The target is an OmpA family protein from Vibrio, and the sequence used here may be just one domain of it. The site is a largely helical surface where nonpolar side chains lie among charged and polar ones.

Target sequence: VSDIYALLNIDNQFAVDSAEIHPKYMGHLAEAAYILRDHPNLSLVVTGHADATGTPDYNQKLAQARAEQVKRYLTVFGITSERVTTKSVGDNLPLYEGETSAVRLTNRRVSIEVISPNSDSDSSINRNPTAGGAL

Starting binder, a 68-residue minibinder: SEMESFLRAADEAMEAGSPEQRREYQRLKREYERQRRRGEITEEIEEEFEAQIMRVMNRVVPAFEAAQ

This is the structural model for those sequences.
Amino acid sequence: VSDIYALLNIDNQFAVDSAEIHPKYMGHLAEAAYILRDHPNLSLVVTGHADATGTPDYNQKLAQARAEQVKRYLTVFGITSERVTTKSVGDNLPLYEGETSAVRLTNRRVSIEVISPNSDSDSSINRNPTAGGAL
Amino acid sequence: SEMESFLRAADEAMEAGSPEQRREYQRLKREYERQRRRGEITEEIEEEFEAQIMRVMNRVVPAFEAAQ
């Protein structure tokens, strides 16, 4: 599970005004999707973000487009669309504050949460049948 | 390499493409390998191949057009 989370949340930045997935992140999405086939109980929430350059309405739409493109490729790689929820926060949740190039790049991203049906800290993955803890 | 990882993802994405789209992709991939073998790949040339392959992939998986 932590490997899936890392794959989905590394190299996840976008260029200015773009929802095009970078080739490196594309490879990460394909690999994560392959692993997720073995964990059908997991679902994903893909949240789109934009930096603060531009109008709030434009940033909201751009962030949604980023999340939707990620969802489309996950579906191409074999994850049913019902397992992936998209949402957009526009520029409302910056990872870092400020206006430098580095801050803006970091804020131009998707972030992905991996959701188990129980929605608690004791995920059902951790209740592997070999032990009351983990394998 | 990073380009090899990208090409594996592209291979998988193009499985959903039409035969014509897959032929276009294979032509790009073959041309990349030819230039790589001849030592002609620069950063700018590699970026052009990535852009062209992404363009083909976007026809199979259309980009979301939400910005006005």

The binder faces the site with its first and third helices. Each mutant is built on, and compared with, the best design so far, called the incumbent. Every structure and binding outcome here is computed, and nothing has been measured.

## Mutant 1: F64L/A67V

On helix 3, binder F64 rests against target A65 and E68 and hydrogen-bonds through backbone to Q69, while binder A67 grazes target Y58. The F64L/A67V mutant's affinity is estimated to be lower than the incumbent's. It has no reliable docked position, so contacts cannot show which mutation is responsible. Both are dropped.

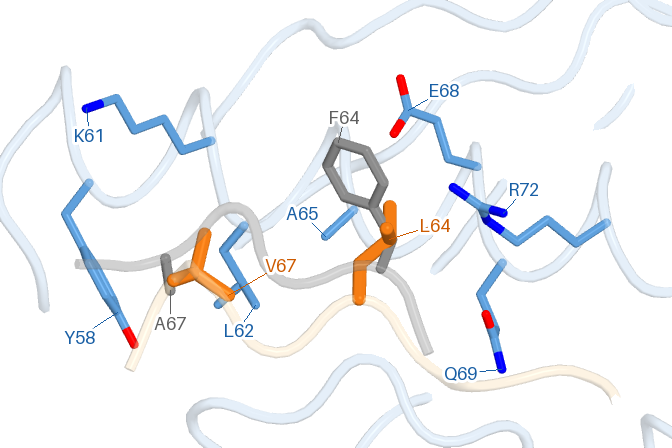
F64L/A67V near target Y58, A65, E68 and Q69, with old side chains gray, new ones orange and target residues blue. Dashes in these pictures mark polar contacts in a single prediction; the text goes by what most predictions agree on, which may be fewer bonds.

## Mutant 2: A63L

Binder A63, also on helix 3, only brushes target Q69 and R72. With A63L in place, the target is predicted to be engaged far better. Leucine lies against target E20 and Q69, probably covering nonpolar parts of their side chains that alanine is too short to reach. Even polar residues offer some greasy surface. This mutant becomes the incumbent.

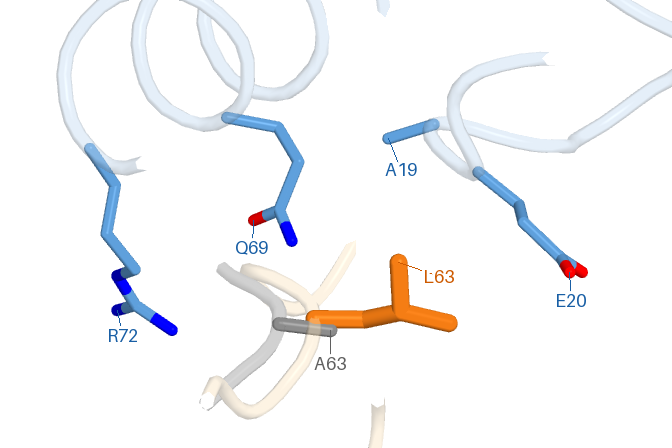
A63L with target A19, E20, Q69 and R72.

## Mutant 3: E12Q/E33Y

Binder E12, on helix 1, forms a salt bridge with target R37 and leans on F77. Binder E33, on helix 2, has no lasting target contact. Following E12Q/E33Y, modelled binding is enhanced. Q12 keeps the F77 contact without the salt bridge, and Y33 makes no steady contact either. A neutral side chain may sit more comfortably beside the aromatic ring, but neither mutation is tested alone. Both are carried forward.

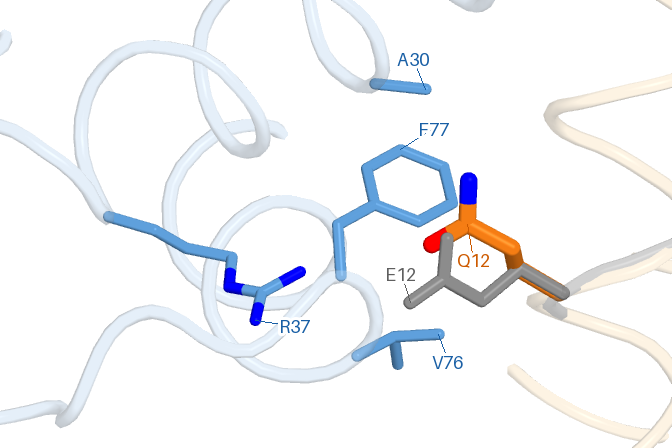
E12Q with target A30, R37, V76 and F77.

## Mutant 4: F64Y

In the incumbent, binder F64 lies across target A65, E68 and R72 and retains its backbone hydrogen bond to Q69. Calculations indicate that F64Y is roughly neutral toward complex formation. Tyrosine reproduces these contacts, suggesting that the ring does the work and the hydroxyl adds little. F64 stays.

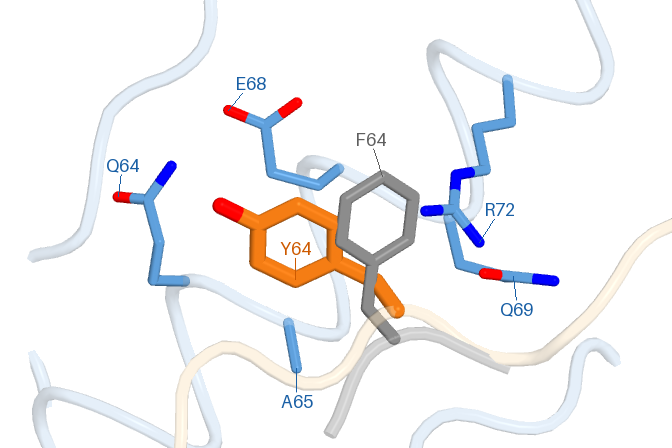
F64Y with target A65, E68, Q69 and R72.

## Mutant 5: F64H

The same binder ring, resting on target A65, E68 and R72, now becomes histidine. F64H is expected to leave the binder much less able to bind, and the model cannot place it with confidence. Histidine is smaller and more polar than phenylalanine or tyrosine, so aromaticity alone seems insufficient here. The incumbent stands.

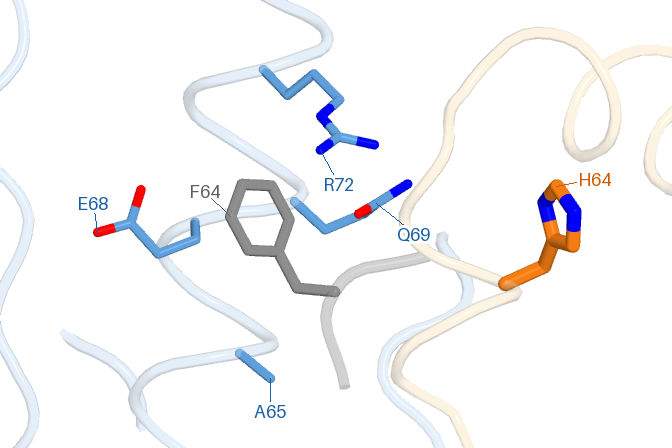
F64H, laid onto the earlier design's pose, with target A65, E68, Q69 and R72.

## Mutant 6: N58Y/A66V

On helix 3, binder N58 hydrogen-bonds to target E20, and binder A66 lightly touches target K61, L62 and A65. The binder bearing N58Y/A66V is predicted to engage the target far less tightly, with no dependable pose. Tyrosine could crowd a polar contact, and valine is less favorable in a helix than alanine, but these effects cannot be separated. Neither mutation is kept.

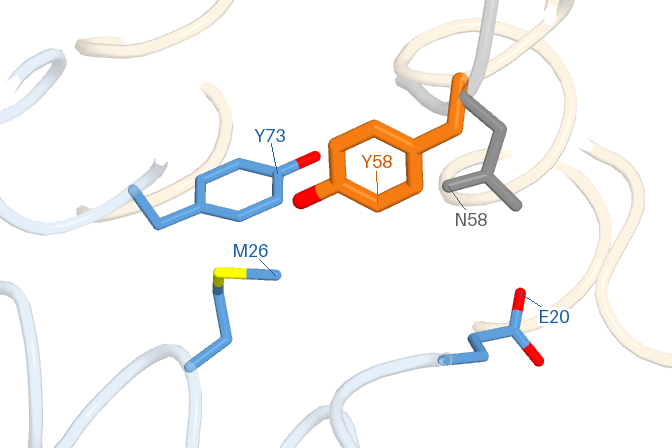
N58Y, laid onto the earlier design's pose, with target E20, M26 and Y73.

## Mutant 7: F6R/F64I

Binder F6, on helix 1, covers target P23 and M26, while binder F64 sits on target A65, E68 and R72. The F6R/F64I mutant's estimated affinity is far below the incumbent's, and its placement is uncertain. Arginine would bring charge to a nonpolar patch, and isoleucine lacks a broad ring. Either could be costly, and both are discarded.

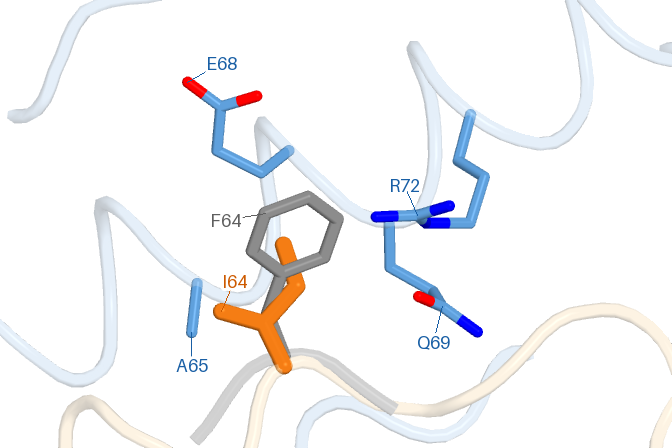
F64I with target A65, E68, Q69 and R72.

## Mutant 8: L63T

Binder L63 lies against target E20 and Q69. With L63T in place, the model has the target engaged less well. Threonine touches target A19 and Q69 but leaves E20, and a new hydrogen bond from binder S5 to target E31 does not make up the difference. Like alanine, threonine probably lacks leucine's nonpolar reach. L63 remains.

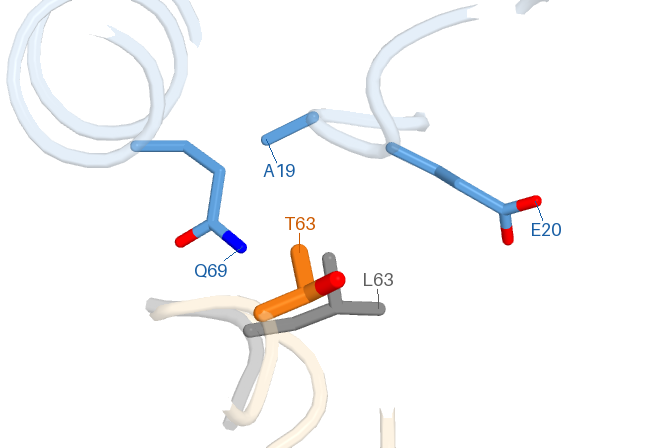
L63T with target A19, E20 and Q69.

## Mutant 9: Q12D

Binder Q12 leans on target F77. Following Q12D, predicted binding is sharply reduced, and no trustworthy pose emerges. Charge alone is an incomplete explanation, since earlier designs dock with glutamate here. The shorter aspartate may hold its charge near target F77 without reaching R37 as glutamate can. Q12 is retained.

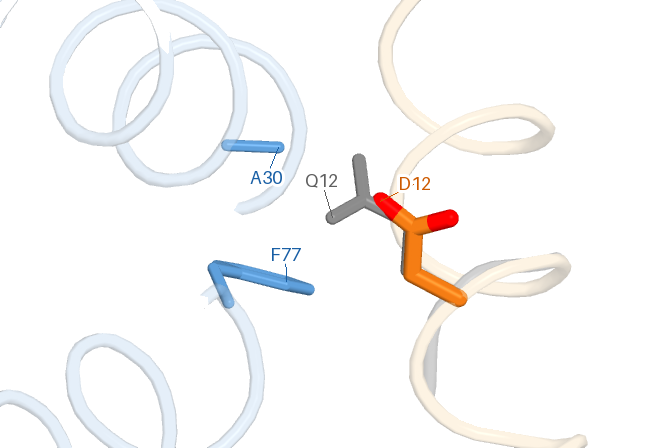
Q12D, laid onto the earlier design's pose, with target A30 and F77.

## Mutant 10: A9L/N58Q

Binder A9, on helix 1, nestles against target M26 and F77, and binder N58 hydrogen-bonds to target E20. Calculations indicate that A9L/N58Q strongly disfavors complex formation, leaving the docking unresolved. Leucine may overfill the space around alanine, although the longer glutamine could also upset the hydrogen bond. The incumbent is unchanged.

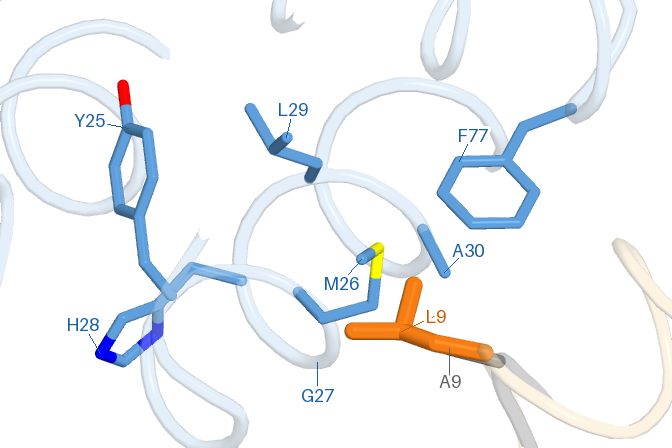
A9L, laid onto the earlier design's pose, with target M26, G27, A30 and F77.

## Mutant 11: E50W/L63K

On helix 3, binder E50 touches target P23, and binder L63 touches target E20 and Q69. E50W/L63K is expected to make the binder far less able to bind, and the model finds no convincing arrangement. Lysine near a glutamate and tryptophan near a proline both look attractive on paper, but such pairings need the right geometry. Blame cannot be assigned, and both are dropped.

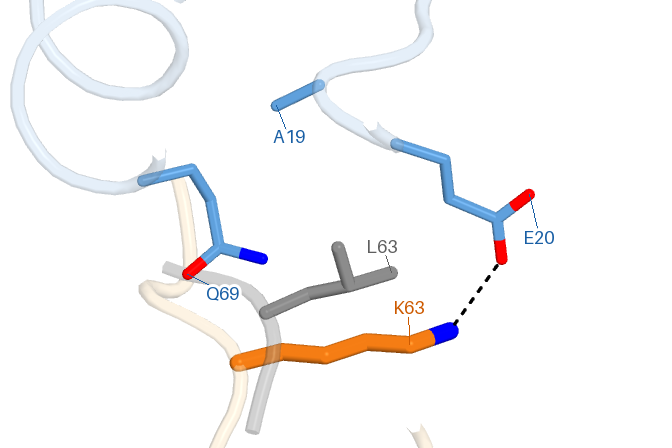
L63K with target A19, E20 and Q69.

## Mutant 12: M57L/A67E

Binder M57, on helix 3, spans target M26 and Y73, while binder A67 skims target K61. The binder bearing M57L/A67E is computed to engage the target about as tightly as the incumbent does. L57 keeps M26 but loses Y73, and E67 finds no steady partner. Nonpolar cover of target M26 may be enough, unless the mutations offset each other. Neither is adopted.

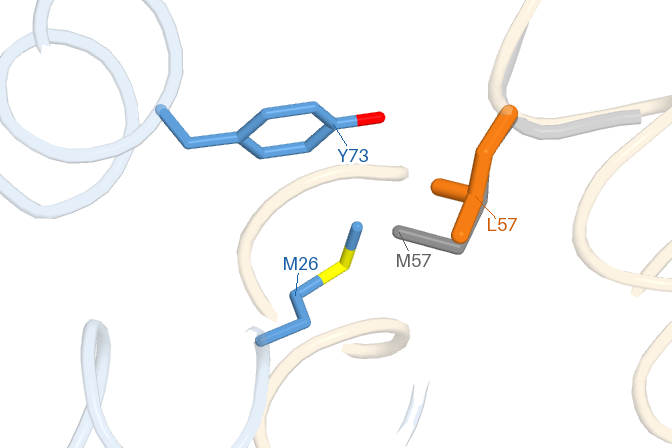
M57L with target M26 and Y73.

## Mutant 13: E2Y/P62D

Binder E2, at the start of helix 1, lies against target K24 and forms a salt bridge with it, but is also near the like charge of target D11. Binder P62, on helix 3, has a backbone hydrogen bond to target R72. The E2Y/P62D mutant's affinity is estimated to be higher than the incumbent's.

Y2 spreads over target H22, P23 and K24, and D62 forms a salt bridge with target R72. Helix 3 also appears to resettle. Binder M57 and N58 gain backbone hydrogen bonds to target Y73, and N58 bonds to target Q69. Meanwhile, binder L63 leaves target E20, and binder F64 leaves target A65 and E68. Broader packing, relief of repulsion, the new ion pair and removal of a helix-distorting proline could all contribute. Both mutations enter the incumbent.

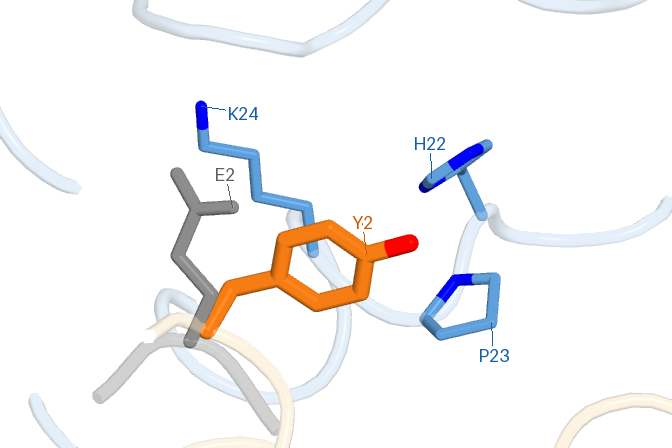
E2Y with target H22, P23 and K24.

## Mutant 14: Q12V/E65D

Binder Q12 now both touches target F77 and hydrogen-bonds to its backbone. Binder E65, on helix 3, lies along target R72 in a salt bridge. With Q12V/E65D in place, the target is predicted to be engaged about as well as before. V12 keeps the packing without the hydrogen bond, and D65 preserves both interactions with R72. Either acid length seems workable at position 65. The incumbent stays.

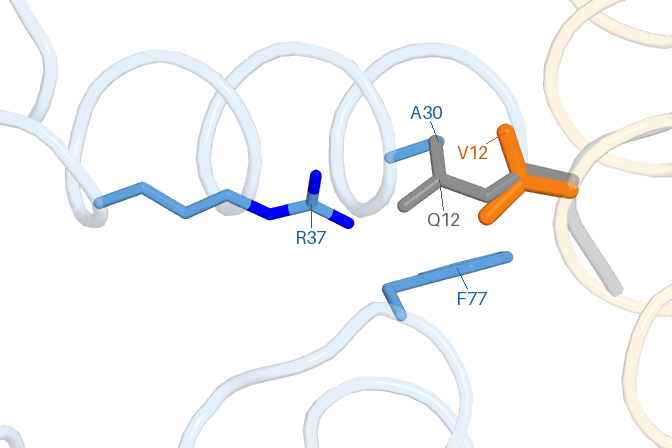
Q12V with target A30, R37 and F77.

## Mutant 15: A13E/V61H

Binder A13, on helix 1, just reaches target V76 and F77. Binder V61, on helix 3, sits among target R72, Y73 and V76. Following A13E/V61H, modelled binding falls steeply, and the pose becomes unreliable. Both mutations bring larger, polar groups to a mostly nonpolar surface, so either might be responsible. They are set aside.

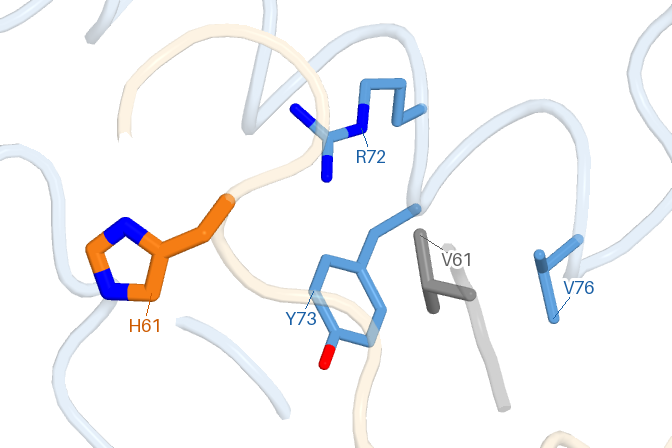
V61H, laid onto the earlier design's pose, with target R72, Y73 and V76.

## Mutant 16: Q12V/M54K

Binder Q12 contacts the ring and backbone of target F77, and binder M54, on helix 3, rests on target M26. Calculations indicate that Q12V/M54K has little net effect on complex formation. V12 again touches F77. K54 trades M26 for a hydrogen bond to the backbone of target I21, while binder M57 loses its backbone bond to target Y73. These changes may roughly cancel, and neither mutation is carried forward.

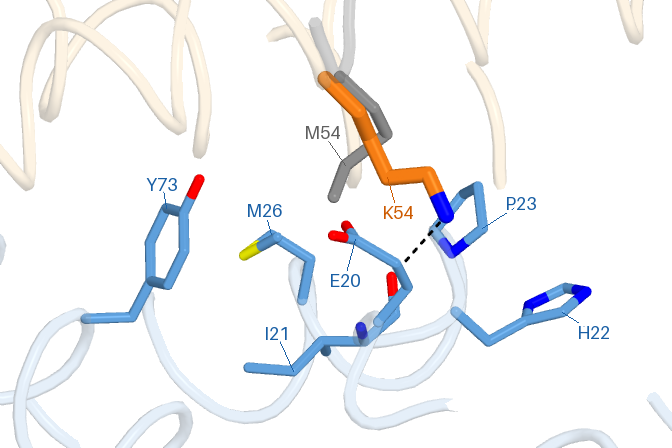
M54K with target I21, P23, M26 and Y73.

## Mutant 17: F6L

Binder F6 covers target P23 and M26. F6L is expected to leave the binder less able to bind. Leucine touches the same residues, while binder M54 gains contact with target P23 and binder M57 with target F77. However, binder E50 loses target P23, and binder N58 loses its hydrogen bond to target Q69. The smaller side chain probably fills the patch less well and lets the interface shift. F6 stays.

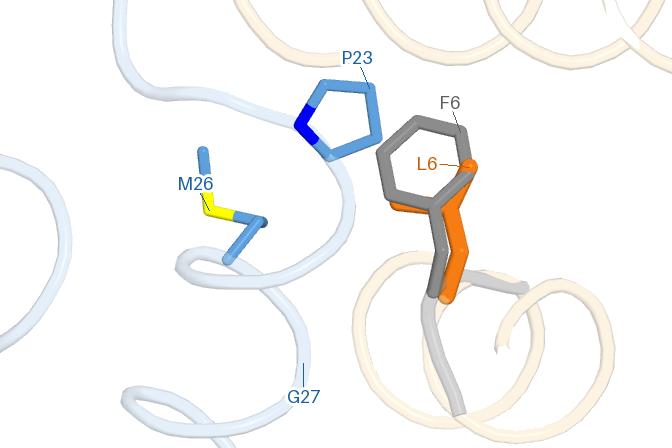
F6L with target P23, M26 and G27.

## What the predictions favor

The best design is mutant 13, which carries E2Y/E12Q/E33Y/P62D/A63L. It is predicted to bind far better than the start, with a confidently modelled interface.

Final sequence: SYMESFLRAADQAMEAGSPEQRREYQRLKREYYRQRRRGEITEEIEEEFEAQIMRVMNRVVDLFEAAQ

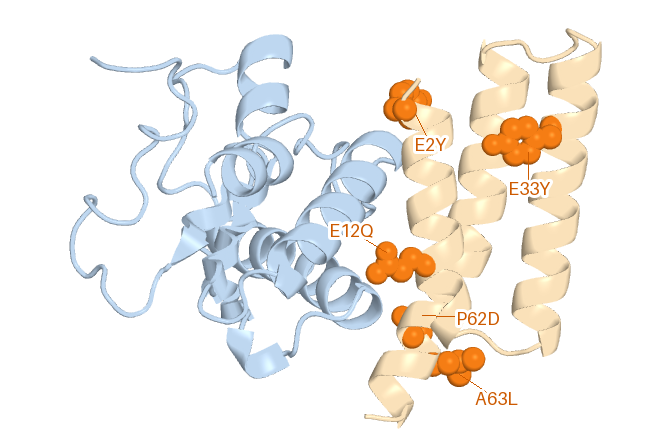
The final complex, with the target pale blue, the binder pale orange and side chains that differ from the start as orange spheres.

The predictions favor nonpolar cover of target P23, M26, Y73, V76 and F77, supplied by binder F6, A9, M57 and V61. Position 6 prefers phenylalanine to leucine, while 57 appears to accept leucine and 54 even lysine. Position 12 suits a neutral residue against target F77, either glutamine or apparently valine.

Around this core, the best design sets binder Y2 over target H22, P23 and K24, uses binder N58 to hydrogen-bond to target Q69 and Y73, and pairs acids at binder positions 62 and 65 with target R72. Leucine is favored at binder position 63, and phenylalanine or tyrosine at 64. Both preferences come from before helix 3 resettles, however: in the final model, L63 is no longer a main contact and F64 lies on target T75 and V76.

The clearest things to avoid in the binder are aspartate at 12, histidine at 64 and short side chains at 63. Enlarging A9, replacing N58, or putting charged or polar groups at 6, 13 or 61 also looks risky, though that evidence comes only from paired mutations.